User: A loop phenylalanine sits among acidic and polar neighbours at the binding site of this target, an anti-sigma factor antagonist from Actinomycetota.

The target's sequence is: MSFDESRFSITEQALDASTSVFSVAGEIHVTTAPQFGAVLTEAVARGRTSMVIDLTAVGFIDSTGLSVLLTALRGVTRAGGRMALVCSNPTVLRLFEITRLDATFAIHAELEPACQAVQGAGSSTSGIP

The starting design, a 93-residue minibinder, is: SLDEKGEKIAEIIFEKVKKIGPDAVLLAIFLLADKTPKIKDPKEFELNLKTALHLIKKVKKEWGKSNKEVLDVAIILEKQLYYTRKAYDAANN

Predicted starting complex, target first:
Amino acid sequence: MSFDESRFSITEQALDASTSVFSVAGEIHVTTAPQFGAVLTEAVARGRTSMVIDLTAVGFIDSTGLSVLLTALRGVTRAGGRMALVCSNPTVLRLFEITRLDATFAIHAELEPACQAVQGAGSSTSGIP
Amino acid sequence: SLDEKGEKIAEIIFEKVKKIGPDAVLLAIFLLADKTPKIKDPKEFELNLKTALHLIKKVKKEWGKSNKEVLDVAIILEKQLYYTRKAYDAANN
Repeated sequence: MSFDESRFSITEQALDASTSVFSVAGEIHVTTAPQFGAVLTEAVARGRTSMVIDLTAVGFIDSTGLSVLLTALRGVTRAGGRMALVCSNPTVLRLFEITRLDATFAIHAELEPACQAVQGAGSSTSGIP
Repeated sequence: SLDEKGEKIAEIIFEKVKKIGPDAVLLAIFLLADKTPKIKDPKEFELNLKTALHLIKKVKKEWGKSNKEVLDVAIILEKQLYYTRKAYDAANN
């Protein structure tokens, strides 16, 4: 078996005053998970208390990446917000199933439904409600 | 050897758990893989790593040709252990 190092990247796009979409790409494992976690923790600290985590471009995620997602979910929930994931990779979805994390996370196949679930009905302004 | 001890432990786990089904064996490997980077003692680290790798080998042999989903998850777990070894070696050169 051969492995290569893959680049990890994460970008943030604001949906409204308290909600962001994080587009994640590459591989999430023991050496990249700290950066992934730091970005999400800092976003909550900046008032991004609701999140969509778009995993569409993630080719690999392991238990360290799942731990980051769980920690982020707890932080978002403590701040009174909502979190959704976007994932359609069948192998990653199988990992969620084996670990029963498919019952913990709101997982969507597509971005737009995930954004709607996090913002709730009718929210379209960049300001506070 | 730690490799031989790991294989014996893996055989015991595999034979006990396989009758539940492949997902139960994969979960056992997942739990070992999740624990491994948290182990500080070098002998415990190596034993846990070898046990997980031997379980992966058994899963691939038992279901790898007949169940692609099982094979794919086993490959994810093997890759996780590779990254764990690499990070451990870098931290403890």

How do they meet?

Reply: That phenylalanine is the target's F60, and binder helix 4 lies across it, also reaching target E27, H29 and T91. Binder helix 2 covers target L66, L95, I98 and T99, and both helices touch target S63 and R94. Every structure and binding outcome here comes from computation, and none from measurement. Each mutant is compared with the baseline, meaning the best design so far.

User: Binder P37, in helix 2, has no lasting contact with the target. Is P37→N likely to make the binder stickier?

Reply: Yes, it is predicted to be stickier, and N37 joins the baseline. The asparagine rests against target V30. That contact may help, as may removing a proline from a helix.

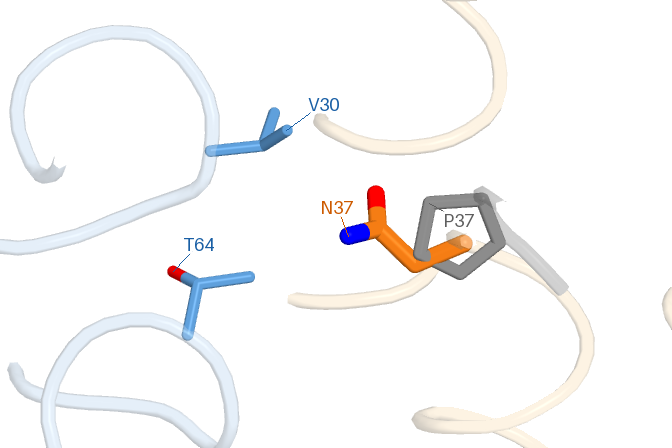
P37→N near target V30 and T64, with the old side chain gray, the new one orange and target residues blue. In every panel, a dashed line is a polar contact in that particular model; the text counts only contacts that most of the models share.

User: Binder K79, in helix 4, forms a salt bridge with target E27 and touches F3 and F60. Is the K79→I mutant worse at binding than the baseline?

Reply: Yes, it is predicted to be far worse, so K79 stays. Isoleucine keeps only the contact with target F60, and binder Y83 loses its own contact with that ring. Lysine probably suits this spot because it offers both a hydrocarbon stem for packing and a positive tip for the acid.

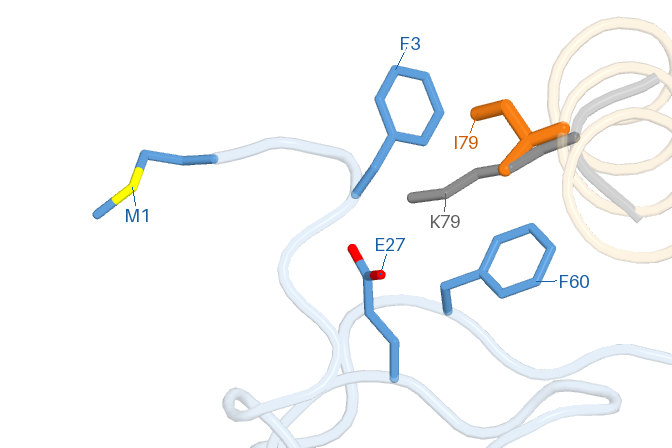
K79→I with target F3, E27 and F60.

User: Binder Q80, in helix 4, touches target D62 and hydrogen-bonds to the backbone and side chain of S63. Real talk, is Q80→S bad news for binding?

Reply: No, the prediction is neutral news, and the baseline keeps Q80. Serine gives up target S63 but hydrogen-bonds to D62, which may be a roughly even trade.

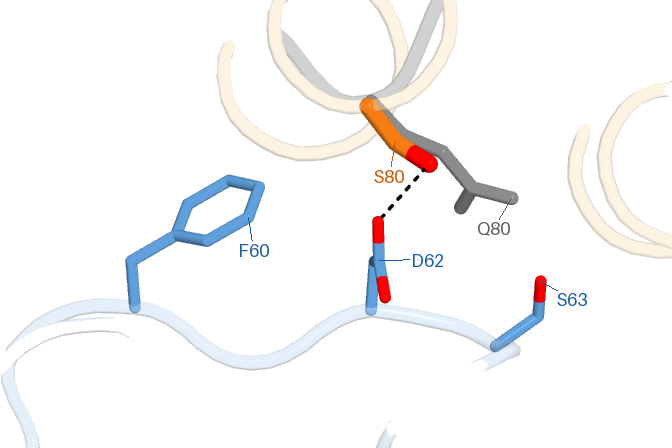
Q80→S with target F60, D62 and S63.

User: Take that same glutamine, beside target D62 and S63. Is Q80→E likely to make the binder stickier?

Reply: Yes, predicted binding improves, and E80 is carried forward. Glutamate keeps the hydrogen bonds to target S63 and also packs against it, while binder N37 replaces D34 as another hydrogen-bond partner of that serine. Target S63 begins a helix, where exposed backbone amides welcome a negative charge. That may outweigh repulsion from target D62 close by.

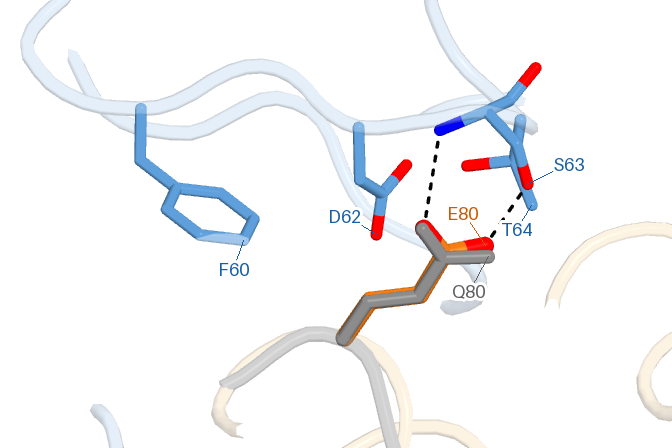
Q80→E with target F60, D62, S63 and T64.

User: Binder F30, in helix 2, nestles among target S63, L66, L95 and T99. Does the F30→V mutant bind worse than the baseline?

Reply: Yes, it is modelled as worse, so F30 remains. Valine reaches only target T99. Binder D34 shifts from target S63 to a hydrogen bond with S67, and the binder also loses N37's bond to S63 and D72's contact with T91. Valine seems too small to cover this largely hydrophobic patch.

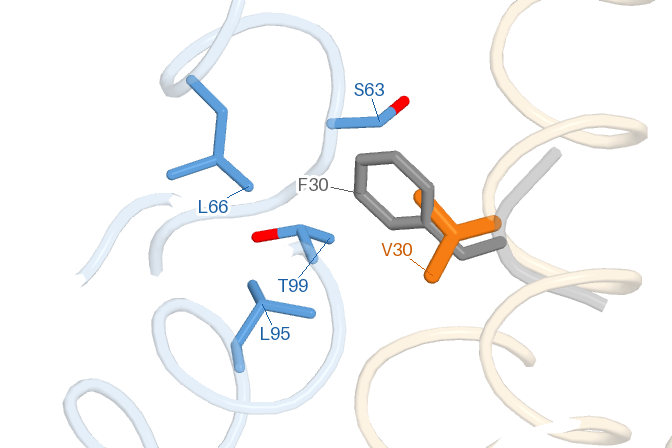
F30→V with target S63, L66, L95 and T99.

User: Binder Y83, in helix 4, hydrogen-bonds to target E27 and lies against H29 and F60. Is Y83→S bad news for binding?

Reply: Yes, predicted binding suffers badly, and Y83 stays. Serine merely grazes target V30, and binder D34, N37 and D72 change contacts just as they do with F30→V. Removing the ring probably leaves the target's loops without a broad surface to lean on.

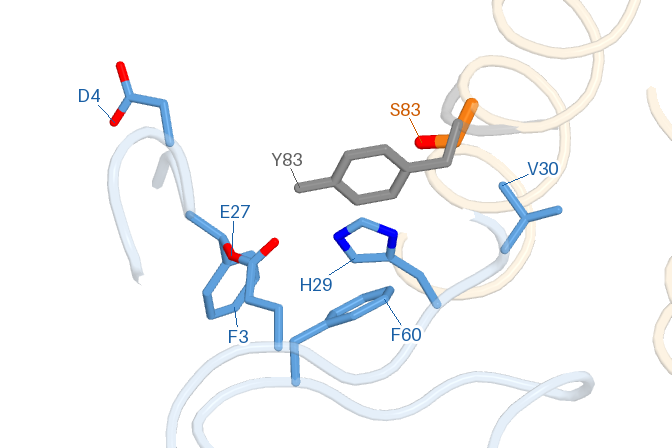
Y83→S with target E27, H29, V30 and F60.

User: Is Y83→M, replacing the same ring against target E27, H29 and F60, likely to make the binder stickier?

Reply: No, it is expected to be less sticky, and the baseline holds. Methionine retains only the contact with target H29. It costs less than serine does, which suggests that a flexible hydrophobic chain replaces part of the ring's packing.

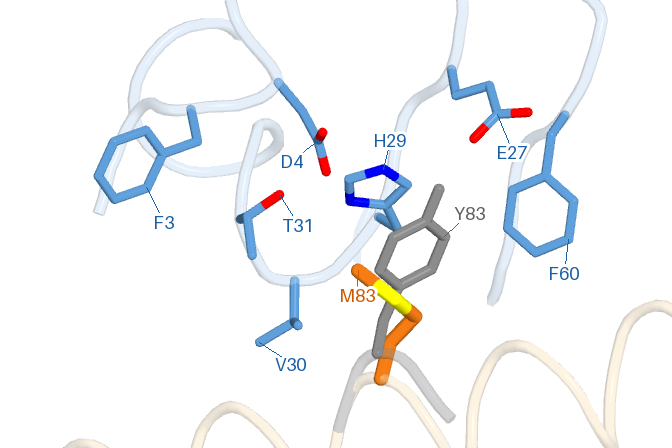
Y83→M with target E27, H29 and F60.

User: Binder I76, in helix 4, touches target F60 and T91. Is the I76→V mutant a worse binder than the baseline?

Reply: No, it is computed to be about equivalent, and it is not adopted. Valine keeps target F60 but loses T91, while binder L26 and A87 lose touch with target I98 and V30, respectively. Those contacts appear to contribute little here.

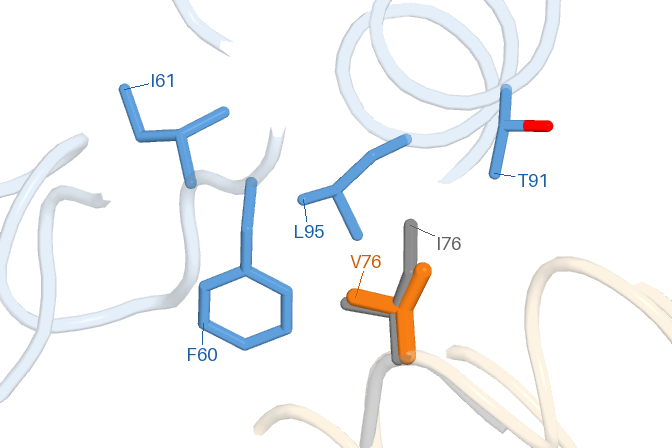
I76→V with target F60, I61, T91 and L95.

User: Back to binder Y83 and its target partners E27, H29 and F60. Is Y83→W bad news for binding?

Reply: No, it is neutral in the prediction, so tyrosine stays. Tryptophan lies against target F3 and H29, with no hydrogen bond to E27. Taken with serine and methionine, this suggests that a large aromatic surface matters more than the hydroxyl.

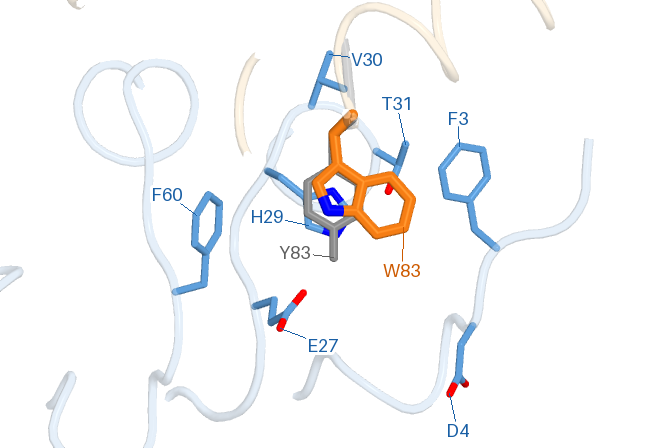
Y83→W with target F3, E27, H29 and F60.

User: Binder L27, in helix 2, touches target T99 in the baseline. Is L27→K likely to make the binder stickier?

Reply: No, predicted binding is essentially unchanged, and L27 is kept. Lysine loses that contact and sits near the like charge of target R100. Perhaps the position is open enough for water to soften the repulsion.

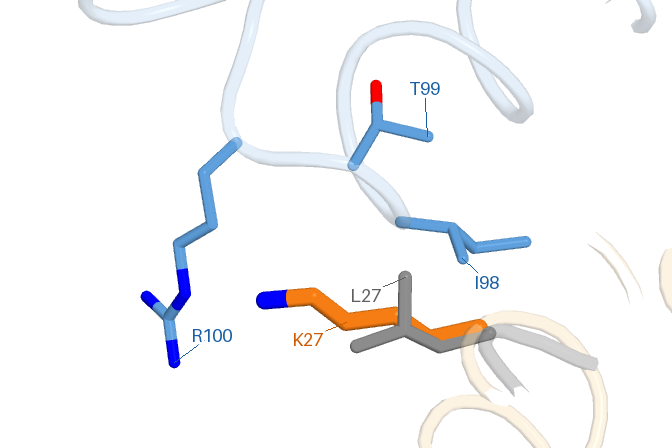
L27→K with target I98, T99 and R100.

User: Binder V73, in helix 4, sits against target R94 and I98. Is the V73→W mutant worse at binding than the baseline?

Reply: Yes, it is predicted to be much worse, so V73 remains. Tryptophan keeps those partners and adds target L95, but on helix 2, binder D23 and L26 lose target I98, and binder L27 loses T99. The bulky ring probably props that helix away from the target, so a local gain costs packing elsewhere.

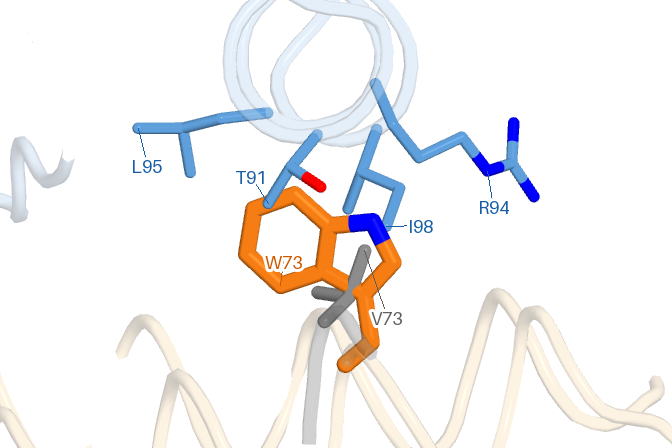
V73→W with target T91, R94, L95 and I98.

User: Binder Y82, in helix 4, makes no consistent target contact. Is Y82→M bad news for binding?

Reply: No, the computed effect is neutral, and the substitution is set aside. Methionine does not engage the target either, which likely explains the indifference.

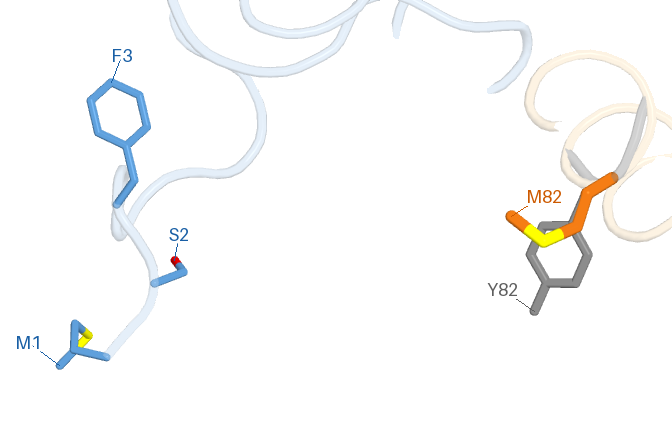
Y82→M with target M1, S2 and F3.

User: Returning to binder L27, against target T99, is L27→Y likely to make the binder stickier?

Reply: No, it is expected to be about as sticky, and leucine stays. Tyrosine touches the same threonine. With lysine also tolerated, this position seems to care little about side-chain chemistry.

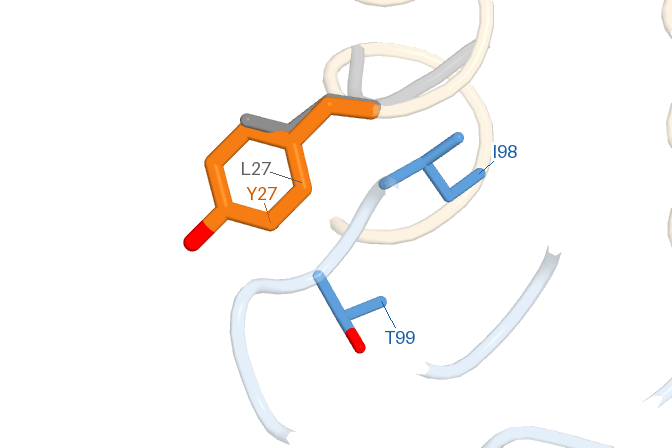
L27→Y with target I98 and T99.

User: F30→W changes the binder ring that meets target S63, L66, L95 and T99. Does this mutant bind worse than the baseline?

Reply: Yes, its modelled binding is far worse, and F30 is retained. Tryptophan still touches target S63, L66 and T99 but misses L95, as valine does. The patch apparently needs a particular shape, and the larger ring may be unable to settle into it.

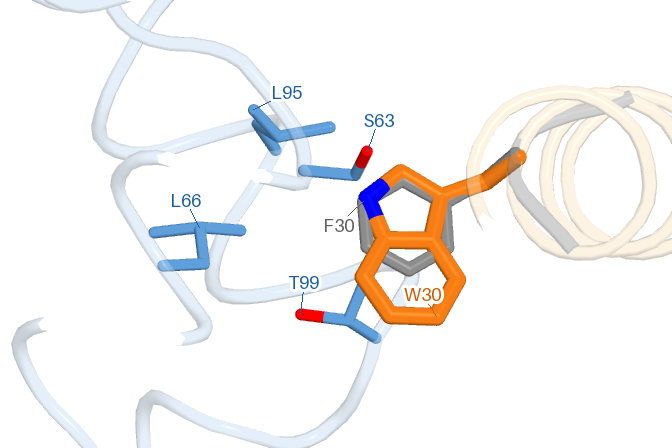
F30→W with target S63, L66, L95 and T99.

User: Real talk, is Y83→E bad news, in place of the tyrosine against target E27, H29 and F60?

Reply: Yes, predicted binding falls sharply, so Y83 stays. Glutamate keeps only target H29 and comes close to the negative charge of target E5. Binder L26 and D34 also lose contact with target I98 and S63, respectively. Losing the ring and bringing an acid to an acidic region probably both hurt.

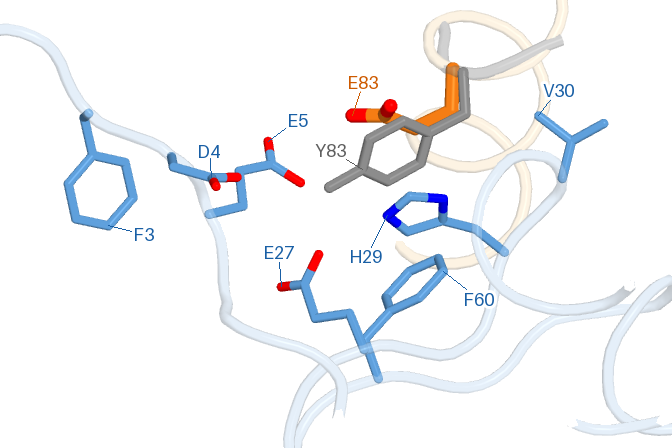
Y83→E with target E5, E27, H29 and F60.

User: At binder I76, which rests on target F60 and T91, is I76→L likely to make the binder stickier?

Reply: Yes, it is predicted to be stickier, and L76 enters the baseline. Leucine keeps those partners and also reaches target D62 and L95, while binder K86 gains a salt bridge with target E5. Leucine branches farther from the backbone than isoleucine or valine, which may let it fill this space better.

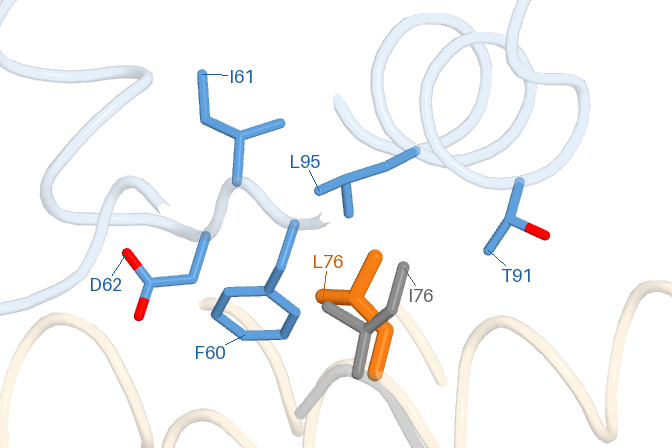
I76→L with target F60, D62, T91 and L95.

User: Binder K50, in helix 3, has no persistent target contact. Is the K50→F mutant worse at binding than the baseline?

Reply: No, the two are predicted to be equivalent, and K50 stays. Phenylalanine is also away from the target. The salt bridge from binder K86 to target E5 disappears, for no reason evident in the contacts.

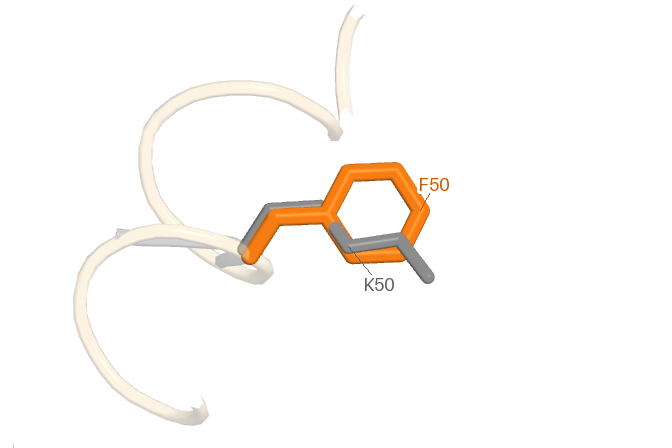
K50→F, with no target residue close enough to draw.

User: Binder V17, in helix 1, also lies outside the interface. Is V17→E bad news for binding?

Reply: No, computed binding is about the same, and V17 is kept. Glutamate finds no target partner. Binder K86 again loses target E5 without apparent cost, so that bridge is unlikely to explain the gain from I76→L.

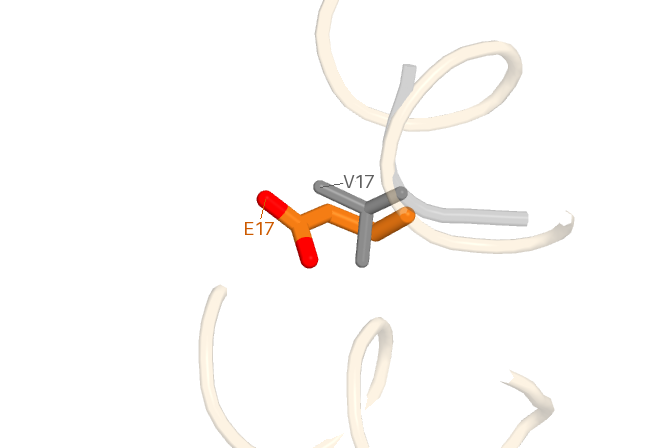
V17→E, with no target residue near enough to show.

User: Binder E80, in helix 4, sits against target D62 and S63 and hydrogen-bonds to the serine. Is E80→F likely to make the binder stickier?

Reply: No, it is predicted to be less sticky, so E80 remains. Phenylalanine touches the same residues without hydrogen-bonding to them. Binder D34 takes over N37's bond to target S63, N37 loses target T64, and binder L76 loses target L95. Glutamine, serine and glutamate all hydrogen-bond here, so that ability probably matters more than relieving the repulsion from target D62.

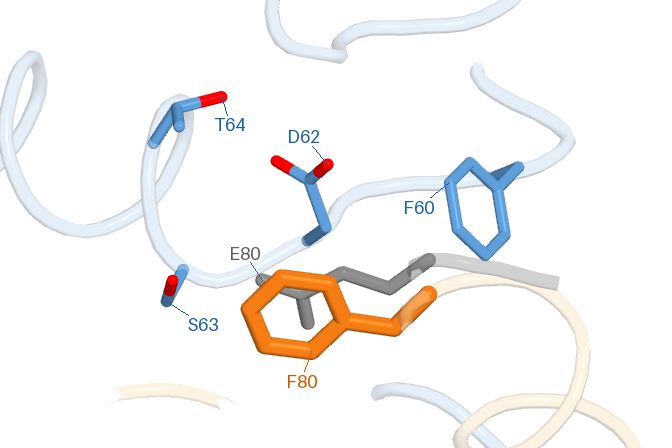
E80→F with target F60, D62, S63 and T64.

User: Which design comes out best overall?

Reply: The one carrying P37→N, Q80→E and I76→L. It is predicted to bind far better than the starting design, and its interface is modelled with confidence.

Its sequence is: SLDEKGEKIAEIIFEKVKKIGPDAVLLAIFLLADKTNKIKDPKEFELNLKTALHLIKKVKKEWGKSNKEVLDVAILLEKELYYTRKAYDAANN

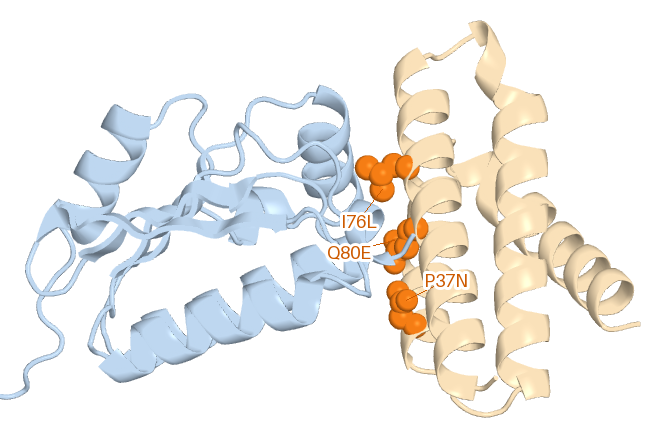
The whole final complex, with the target pale blue, the binder pale orange and side chains that differ from the start as orange spheres.

User: What does this target want from a binder?

Reply: The predictions favor closely fitted hydrophobic side chains on binder helices 2 and 4. Position 30 prefers phenylalanine against target L66, L95 and T99, with valine and tryptophan both falling short. Position 76 prefers leucine, spanning target F60 and L95, and position 73 does much better with a compact valine than with tryptophan.

Along the target's loops, they favor lysine at binder position 79, paired with target E27, and a large aromatic at 83, either tyrosine or tryptophan, against target H29. Around target S63 they favor hydrogen-bonding partners, namely glutamate at 80 and asparagine at 37. Binder D23 and E69 form salt bridges with target R94, though no mutant tests their worth, and binder positions 17, 27, 50 and 82 tolerate the substitutions tried.

The predicted hazards for the binder are excess bulk at 30 or 73, too little at 30, a hydrophobic replacement at 79 or 80, and losing the ring at 83, especially to a small or acidic side chain.